Side-chain swaps at a nanobody interface with an HNH endonuclease

The site on this HNH endonuclease from Hyphomicrobiales posed a problem of mixed chemistry. Its helices and loops placed aromatic and aliphatic side chains among charged ones, so a binder had to cover nonpolar surface without stranding polar groups away from water. The binder was a 120-residue nanobody, and both chains were numbered sequentially, with no antibody scheme applied. Every structure and outcome described here was computed, not measured.

Target sequence: MPKLRRLRDDAYNRQDGHCWYCGRLMSPADGIDSSRCTAEHLLPQCEGGKDKRDNVVAACWLCNSRRHRRKVPLSPEAYYIHVRALIAEGRWHVRCWMPDRILS

Starting nanobody: QVQLQESGGGLVQPGGSLRLSCAASGSTFSLYIMGWYRQDPGKGRELVALIFRSGVTDYAGSVKGRFTISRDNAKNTVYLEMSSLKPEDTAVYYCNARDRYSVRPEEGFWGQGTQVTVSS

Co-folded model of the target and the binder:
Amino acid sequence: MPKLRRLRDDAYNRQDGHCWYCGRLMSPADGIDSSRCTAEHLLPQCEGGKDKRDNVVAACWLCNSRRHRRKVPLSPEAYYIHVRALIAEGRWHVRCWMPDRILS
Amino acid sequence: QVQLQESGGGLVQPGGSLRLSCAASGSTFSLYIMGWYRQDPGKGRELVALIFRSGVTDYAGSVKGRFTISRDNAKNTVYLEMSSLKPEDTAVYYCNARDRYSVRPEEGFWGQGTQVTVSS
């Protein structure tokens, strides 16, 4: 099996099926819907990023696609912050995923 | 497994400064997303600041420009430099460590907390 596909599936399982960016549950990678699981490199391959467990997370197709379509690129970690800020403002496709605070 | 020990809390006057430290024991500190959270009595813990392994940071809006998070991977320590302190900053401050796969902060490791009190 391709190494990246195994790394994606490992990340998916470790994330309990939740998207790294928006936190929604993802559907299987071989589907066609916007919630389907994709692999995301934390350090992009064009910047020397490797296919390794410490560099691959799982993100839903829509969050991944929207990051790659940006005019001004954001690193995955900066994009993580950006997406969560937009969710808190109600300006993302996920509106109620992440608490601003951990309830006791 | 990682263990976290906070220090540096105390009583300070409004407008004052404090530096919190969080020492981590364990061999994987450099892999964690580190964070500071704070909690008022009877309420949940709220995010104050995050720092990723890359050095990218994020802050709660209420502390932007006043607080700075930093990490020293050689010393397995994360810091929170607090300035221009306000009575509203009074809380127990907790250090948190979580790996990249932990989508929710409660899935990580927590310290015991350190009290910060801002009062005249």
């Amino acid at each position: 099996m391709p190494k990246l596909r195994r790394l994606r599936d490992d990340a998916y399982n470790r994330q309990d099926g939740h998207c790294w960016y928006c936190g929604r549950l993802m559907s299987p990678a071989d589907g066609i819907d916007s919630s389907r699981c994709t692999a995301e490199h934390l350090l992009p391959q064009c910047e020397g990023g490797k296919d390794k467990r410490d560099n691959v997370v799982a993100a839903c197709w829509l969050c991944n696609s929207r990051r790659h379509r940006r005019k001004v690129p954001l690193s995955p970690e900066a994009y993580y912050i950006h997406v969560r800020a937009l969710i808190a403002e109600g300006r993302w496709h996920v509106r109620c995923w992440m608490p601003d605070r951990i309830l006791s | 497994q990682v263990q976290l020990q906070e220090s540096g809390g105390g009583l300070v006057q409004p407008g004052g400064s404090l530096r919190l430290s969080c020492a981590a024991s364990g061999s994987t500190f450099s892999l964690y997303i580190m964070g500071w959270y704070r909690q008022d009595p009877g309420k949940g813990r709220e995010l104050v600041a995050l720092i990723f392994r890359s050095g990218v940071t994020d802050y709660a809006g209420s502390v932007k420009g006043r607080f700075t998070i930093s990490r020293d991977n050689a010393k397995n320590t994360v810091y929170l430099e607090m300035s221009s302190l306000k009575p509203e900053d009074t809380a127990v401050y907790y250090c948190n460590a979580r790996d990249r796969y932990s989508v929710r902060p409660e899935e990580g490791f927590w310290g015991q907390g350190t009290q910060v009190t801002v009062s005249s």

The starting nanobody engaged the target through its binding loops CDR2 and CDR3 and part of its framework. Each mutant was made from, and compared with, the best design up to that point, called the current lead.

With F52P/R100K/Y101F, the binder was expected to bind less tightly. In the current lead, CDR2 Phe52 lay against target Trp20, Glu77, Tyr80 and Ile81, while CDR3 Arg100 and Tyr101 hydrogen-bonded to the target backbone. The swaps removed a ring, a guanidinium and a hydroxyl, any of which could have mattered, and the mutant could not be placed reliably.

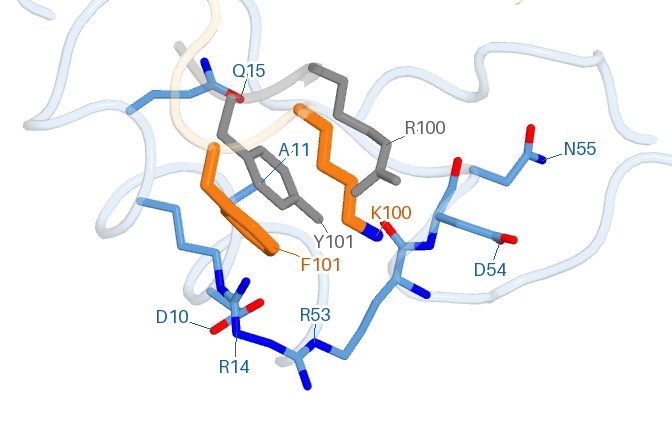
Y101F and R100K overlaid on the earlier pose near target Arg14, Gln15, Arg53 and Asp54, with old side chains gray, new ones orange and target residues blue. Here and below, any dashes link polar atoms that lie close in one sampled model; the text goes by what most predictions agree on, which may be fewer bonds.

The predicted consequence of V56R was much weaker binding. Binder Val56 in CDR2 had rested on target Glu77. Although arginine offered a complementary charge, no dependable pose emerged, suggesting that the long side chain fitted poorly.

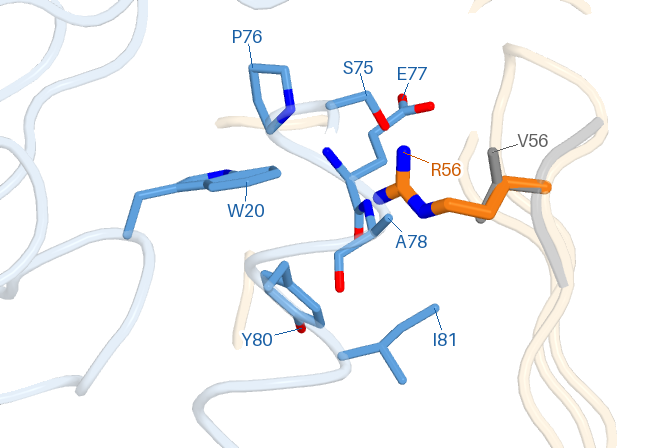
V56R overlaid on the earlier pose near target Glu77 and Ala78.

The V56I/Y101K mutant was computed to bind far less strongly than the current lead. Binder Tyr101 had nestled against target Ala11, Arg14, Gln15 and Val57, bonding to the backbone of Arg53 and Val56. Lysine may have been unwelcome beside Arg14, but the pose was uncertain and the isoleucine's share unknown.

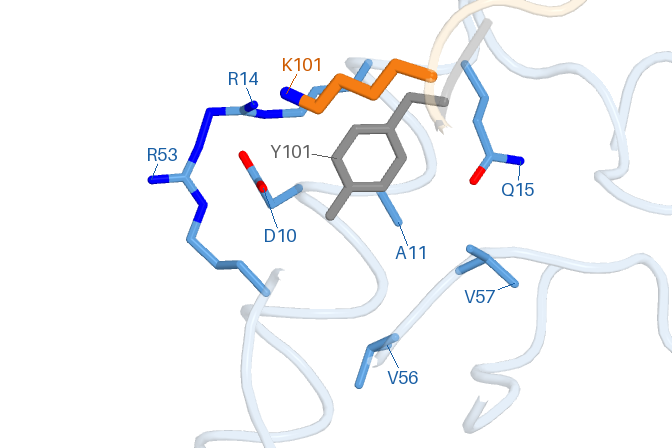
Y101K overlaid on the earlier pose near target Ala11, Arg14, Gln15 and Val57.

R98P/R100P was predicted to reduce affinity. In CDR3, Arg98 had hydrogen-bonded to target Tyr80, and Arg100 to target Trp20 and Asp54. Two prolines removed both polar side chains and may have distorted the loop; no convincing complex was obtained.

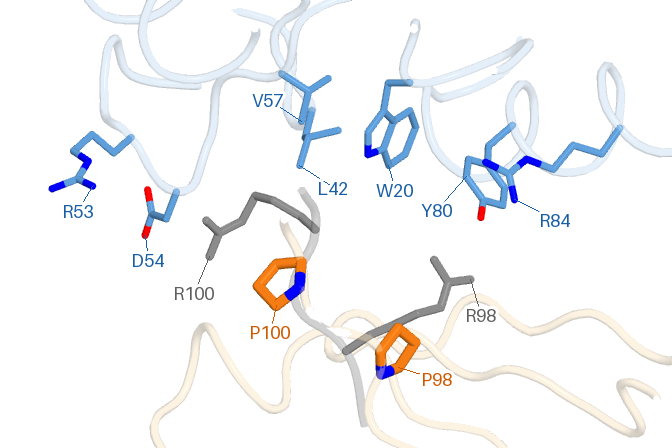
R98P and R100P overlaid on the earlier pose near target Trp20, Asp54 and Tyr80.

With Y101N/V103F, the binder was expected to bind much less tightly. The swaps shrank the well-packed Tyr101 and enlarged CDR3 Val103, which had touched target His18 and Trp97. Without a reliable pose, lost packing could not be distinguished from crowding.

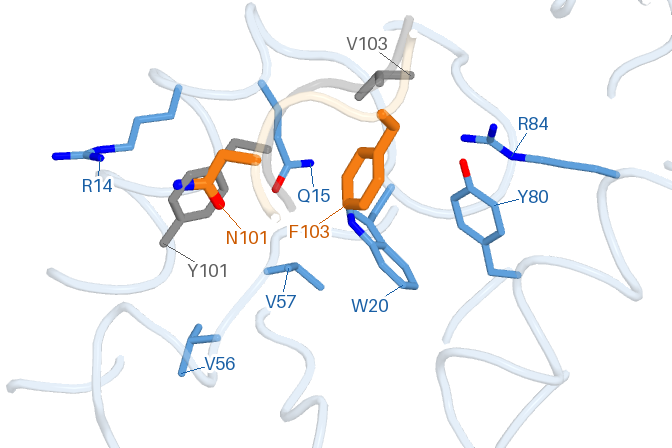
Y101N and V103F overlaid on the earlier pose near target Arg14, Gln15, Trp20 and Arg84.

F52P/E106T worsened predicted binding. Binder Glu106 in CDR3 had only grazed target Ile102, so loss of the extensively engaged Phe52 ring seemed the likelier cause, although the mutant's placement remained unresolved.

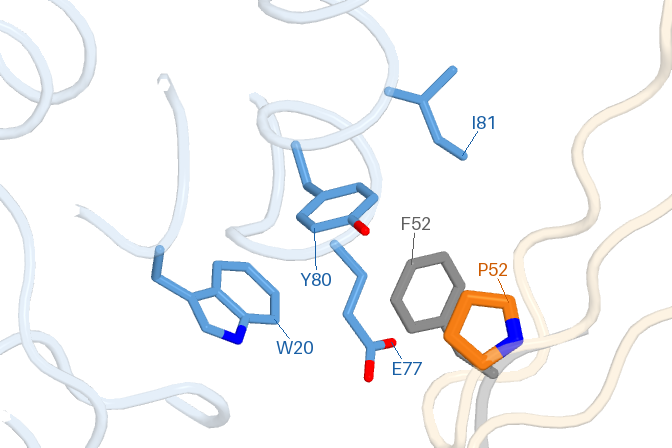
F52P overlaid on the earlier pose near target Trp20, Glu77, Tyr80 and Ile81.

The F52W/D58P/R98Y mutant was modelled as binding far less strongly than the current lead. All three original residues had met one target helix, with CDR2 Asp58 lying on Ile81. Bulkier rings or a constrained backbone might have spoiled that fit, but no trustworthy pose showed which.

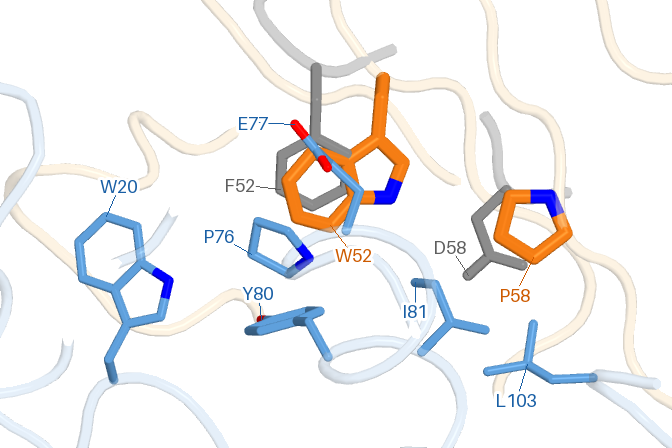
F52W and D58P near target Trp20, Glu77, Tyr80 and Ile81.

D99E was affinity-reducing in the prediction. Binder Asp99 in CDR3 had no persistent contact with the target, and the mutant had no well-defined pose, so contacts did not explain the loss.

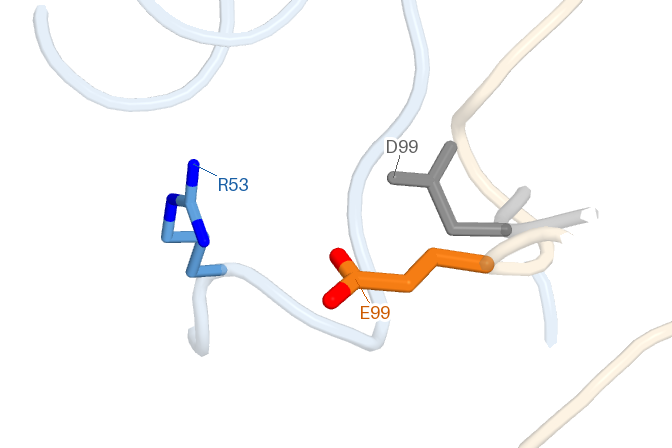
D99E near target Arg53.

With D58S, the binder was expected to bind much less tightly. Serine removed the carboxylate from a residue that had leaned on target Ile81, and the pose became uncertain. That modest contact hardly accounted for so large an effect. The starting nanobody remained the current lead.

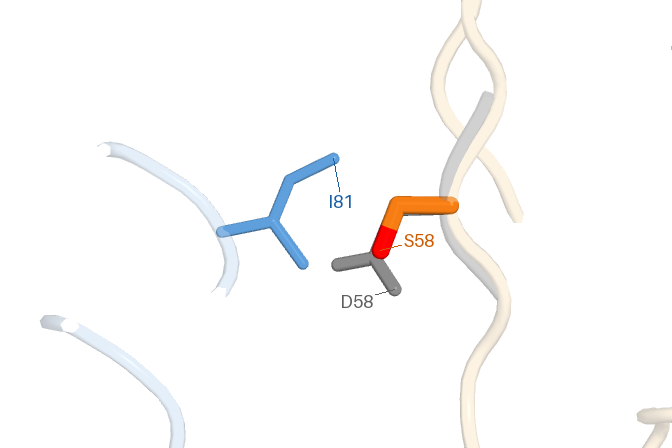
D58S overlaid on the earlier pose near target Ile81.

T28V/D99E/R100L improved predicted binding and became the current lead. Binder Leu100 gave up arginine's hydrogen bond to the target Asp54 backbone but kept its own backbone bond to Trp20. It still touched target Asp54 and Val57 and now also Trp20 and Leu42, as might suit a nonpolar side chain in a largely hydrophobic patch. Binder Pro105 and Trp110 left target Ile102. Positions 28 (CDR1) and 99 made no lasting contact before or after, so leucine was the plausible contributor, though it was not tested alone.

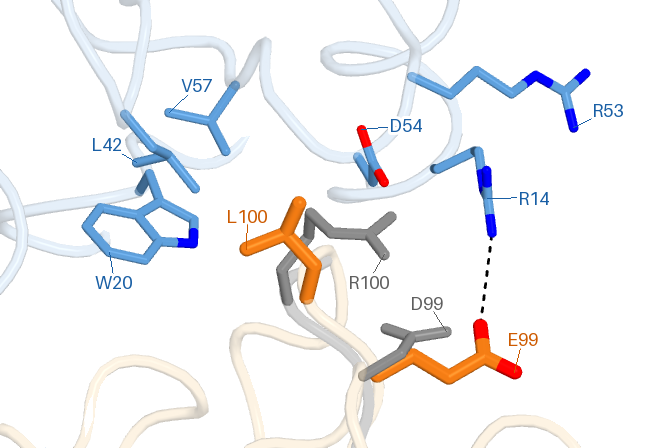
R100L and D99E near target Trp20, Leu42, Asp54 and Val57.

The F29S/D58G mutant was computed to bind more strongly than the current lead and replaced it. Gly58 scarcely reached target Ile81, but binder Ile33 and Leu50 settled onto target Tyr80, and binder Tyr32 hydrogen-bonded to Glu77. Binder Arg53 lost a bond to the target Asp54 backbone. Glycine may have let neighbouring residues seat against the helix, although an indirect effect of position 29 in CDR1, which stayed off the target, remained possible.

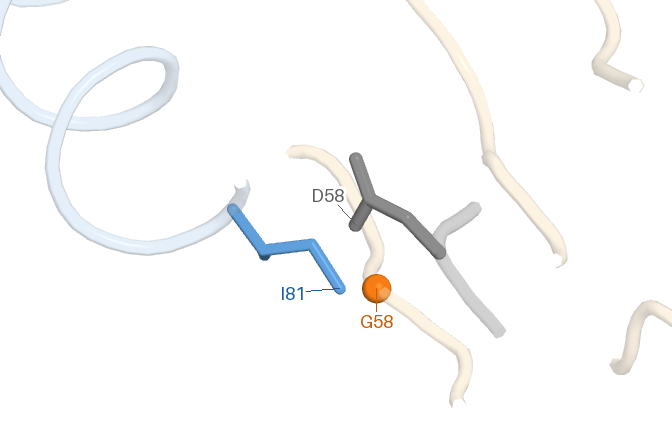
D58G near target Ile81.

Y32Q was predicted to enhance affinity and was carried forward. Tyr32 in CDR1 had touched target Trp20 and bonded to Glu77, whereas glutamine made no consistent contact. Binder Val56 meanwhile gained target Ala78. The contacts explained the gain poorly, though a small adjustment of CDR2 may have contributed.

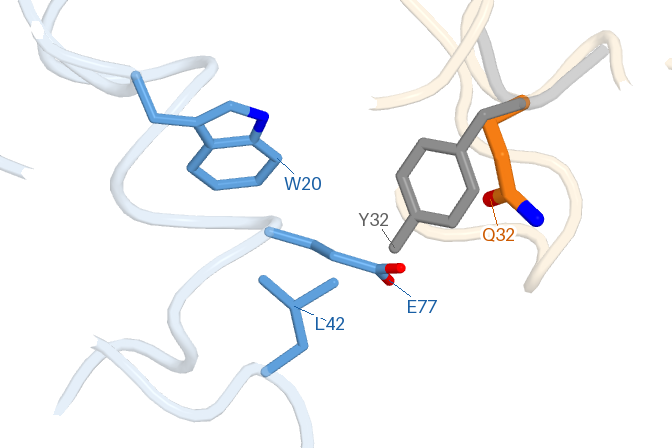
Y32Q near target Trp20, Leu42 and Glu77.

With G58T, the binder was expected to bind far less tightly. Threonine reached target Ile81, but binder Ile33 and Leu50 came off target Tyr80, and framework Leu47 came off Arg84. A local contact was apparently gained at the cost of broader packing.

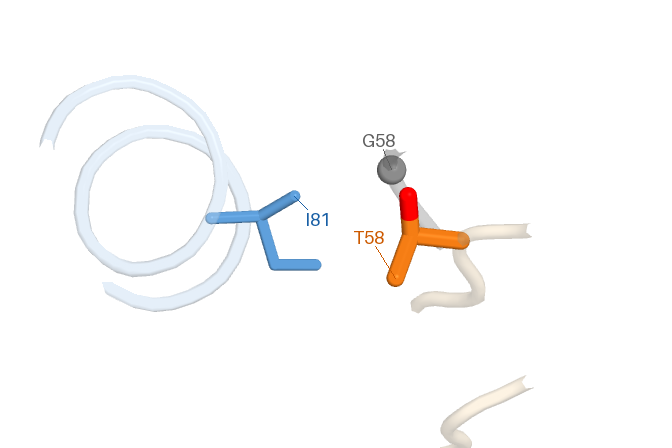
G58T near target Ile81.

The computed consequence of G58Y/V103P was much weaker binding. The pose shifted, with Tyr58 on target Ile81. Binder Val103 had by now touched target Gln15 and His18 and made a backbone hydrogen bond to Arg84; proline instead touched Trp20 and bonded through its backbone to Tyr80. Binder Arg104 gained target Gly23, but Leu47, Leu50 and Phe52 lost target Arg84, Tyr80 and Trp20, respectively. Either swap could have been responsible.

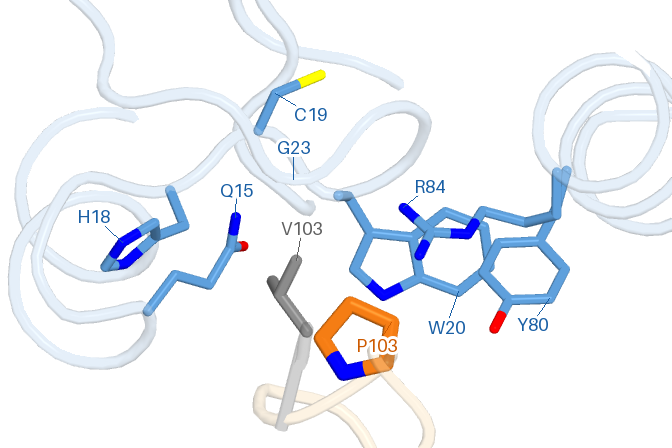
V103P near target Gln15, His18, Trp20, Tyr80 and Arg84.

The F52Y/V56R/Y101L mutant was predicted to bind far less strongly than the current lead. It added a hydroxyl to the closely packed Phe52, removed the ring and hydroxyl of Tyr101, and repeated a swap that had been harmful alone. No credible pose was found, and the effects could not be separated.

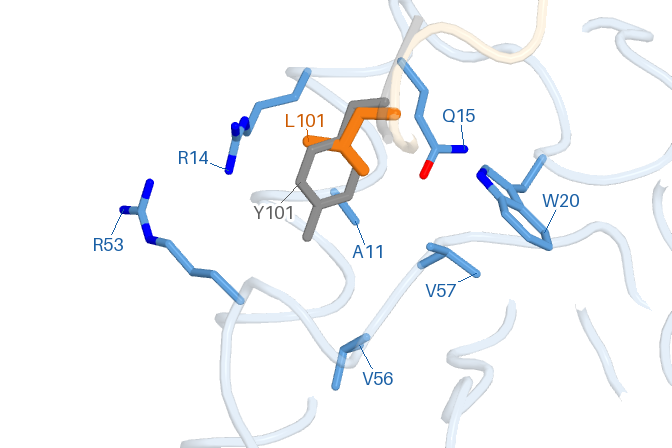
Y101L overlaid on the earlier pose near target Ala11, Arg14, Gln15 and Val57.

G58D/E99R/L100P was strongly affinity-reducing in the model. Asp58 met target Ile81, Arg99 stayed unengaged, and Pro100 kept the backbone bond to target Trp20 but lost packing against it and Val57. The binder moved, bringing its Gln32 to target Leu42 and Glu77 while its Leu47 and Leu50 left the helix. Poorer packing in both regions probably outweighed the gains.

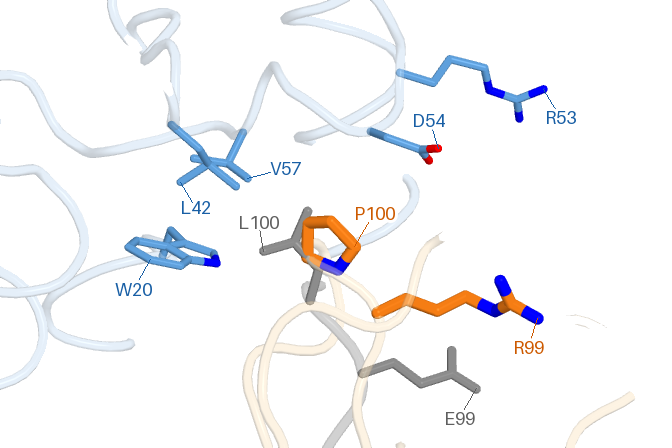
L100P and E99R near target Trp20, Leu42, Asp54 and Val57.

With F52H, the binder was expected to bind much less tightly. Histidine retained target Glu77 but lost Trp20, Tyr80 and Ile81, suggesting that a smaller, more polar ring could not fill this hydrophobic site. Binder Ser54 lost its hydrogen bond to Glu77, Tyr101 its bond to target Val56, and Leu100 its contact with Leu42. A new bond from binder Arg104 to target His18 did not compensate.

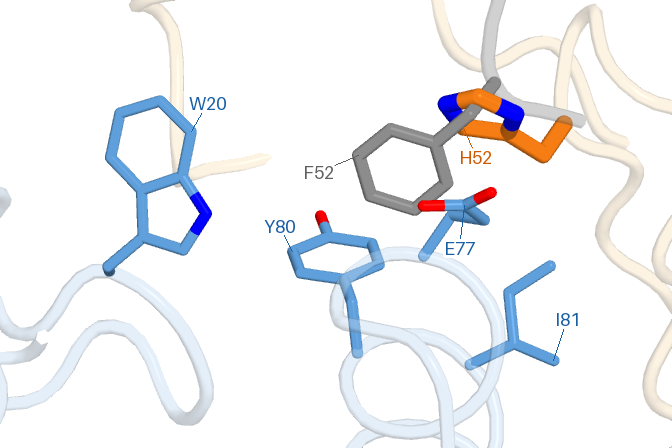
F52H near target Trp20, Glu77, Tyr80 and Ile81.

Predicted binding roughly held with Y101Q/R104Q, and the current lead was retained. Gln101 lost target Ala11, Arg53 and Val57, but still lay against Arg14 and Gln15, kept the bond to the Val56 backbone and added one to Arg14. Position 104 in CDR3 only brushed the target in either form. Hydrogen bonding may therefore have offset the missing ring.

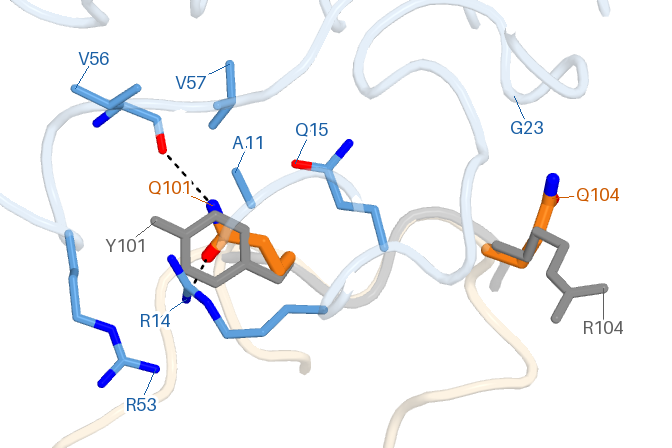
Y101Q and R104Q near target Arg14, Gln15, Gly23 and Val56.

The G58E mutant was computed to bind far less strongly than the current lead. Glutamate pressed on target Ile81 and the pose shifted, separating binder Ile33, Leu47 and Val56 from target Tyr80, Arg84 and Ala78, respectively. A side chain here again appeared to unseat its neighbours.

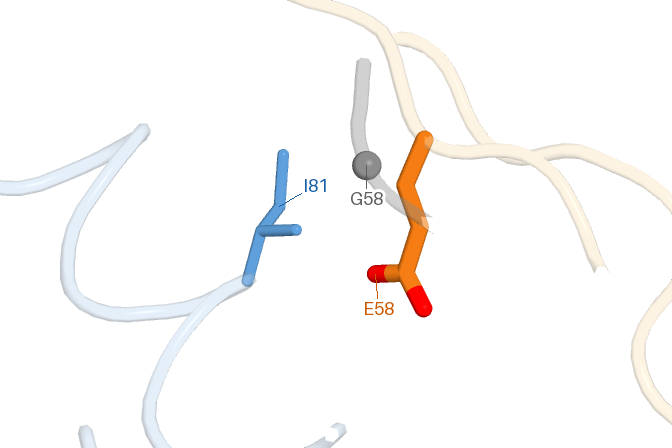
G58E near target Ile81.

The best design was the Y32Q mutant, which carried T28V/F29S/Y32Q/D58G/D99E/R100L in all. It had a confidently modelled interface and was predicted to bind far better than the starting nanobody.

Final nanobody: QVQLQESGGGLVQPGGSLRLSCAASGSVSSLQIMGWYRQDPGKGRELVALIFRSGVTGYAGSVKGRFTISRDNAKNTVYLEMSSLKPEDTAVYYCNARELYSVRPEEGFWGQGTQVTVSS

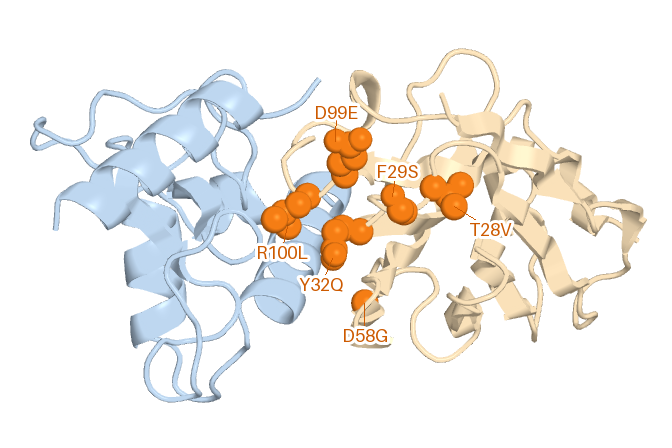
The whole final complex, with the target pale blue, the binder pale orange and side chains that differ from the start as orange spheres.

Overall, the predictions favored a binder that packed broadly over target Trp20, Tyr80 and Ile81. Binder Phe52 was central to that packing, supported along the helix by Ile33, Leu47, Leu50 and a compact Val56, with hydrogen bonds from Ser54 and Arg98. Position 58 did best as glycine, although size was not the whole explanation, since serine fared much worse than aspartate. In CDR3, the favored arrangement had nonpolar leucine at 100 against target Trp20, Leu42 and Val57, and valine at 103. Position 101 appeared to need a neutral side chain able both to pack and to hydrogen-bond to the target backbone, either tyrosine or possibly glutamine.

The predictions disfavored histidine at binder position 52, arginine at 56 and restoring a side chain at 58. Every mutant that introduced proline also lost ground, though each carried more than one swap. Added contacts were not in themselves a sign of improvement, especially when they came at the expense of packing along the target helix.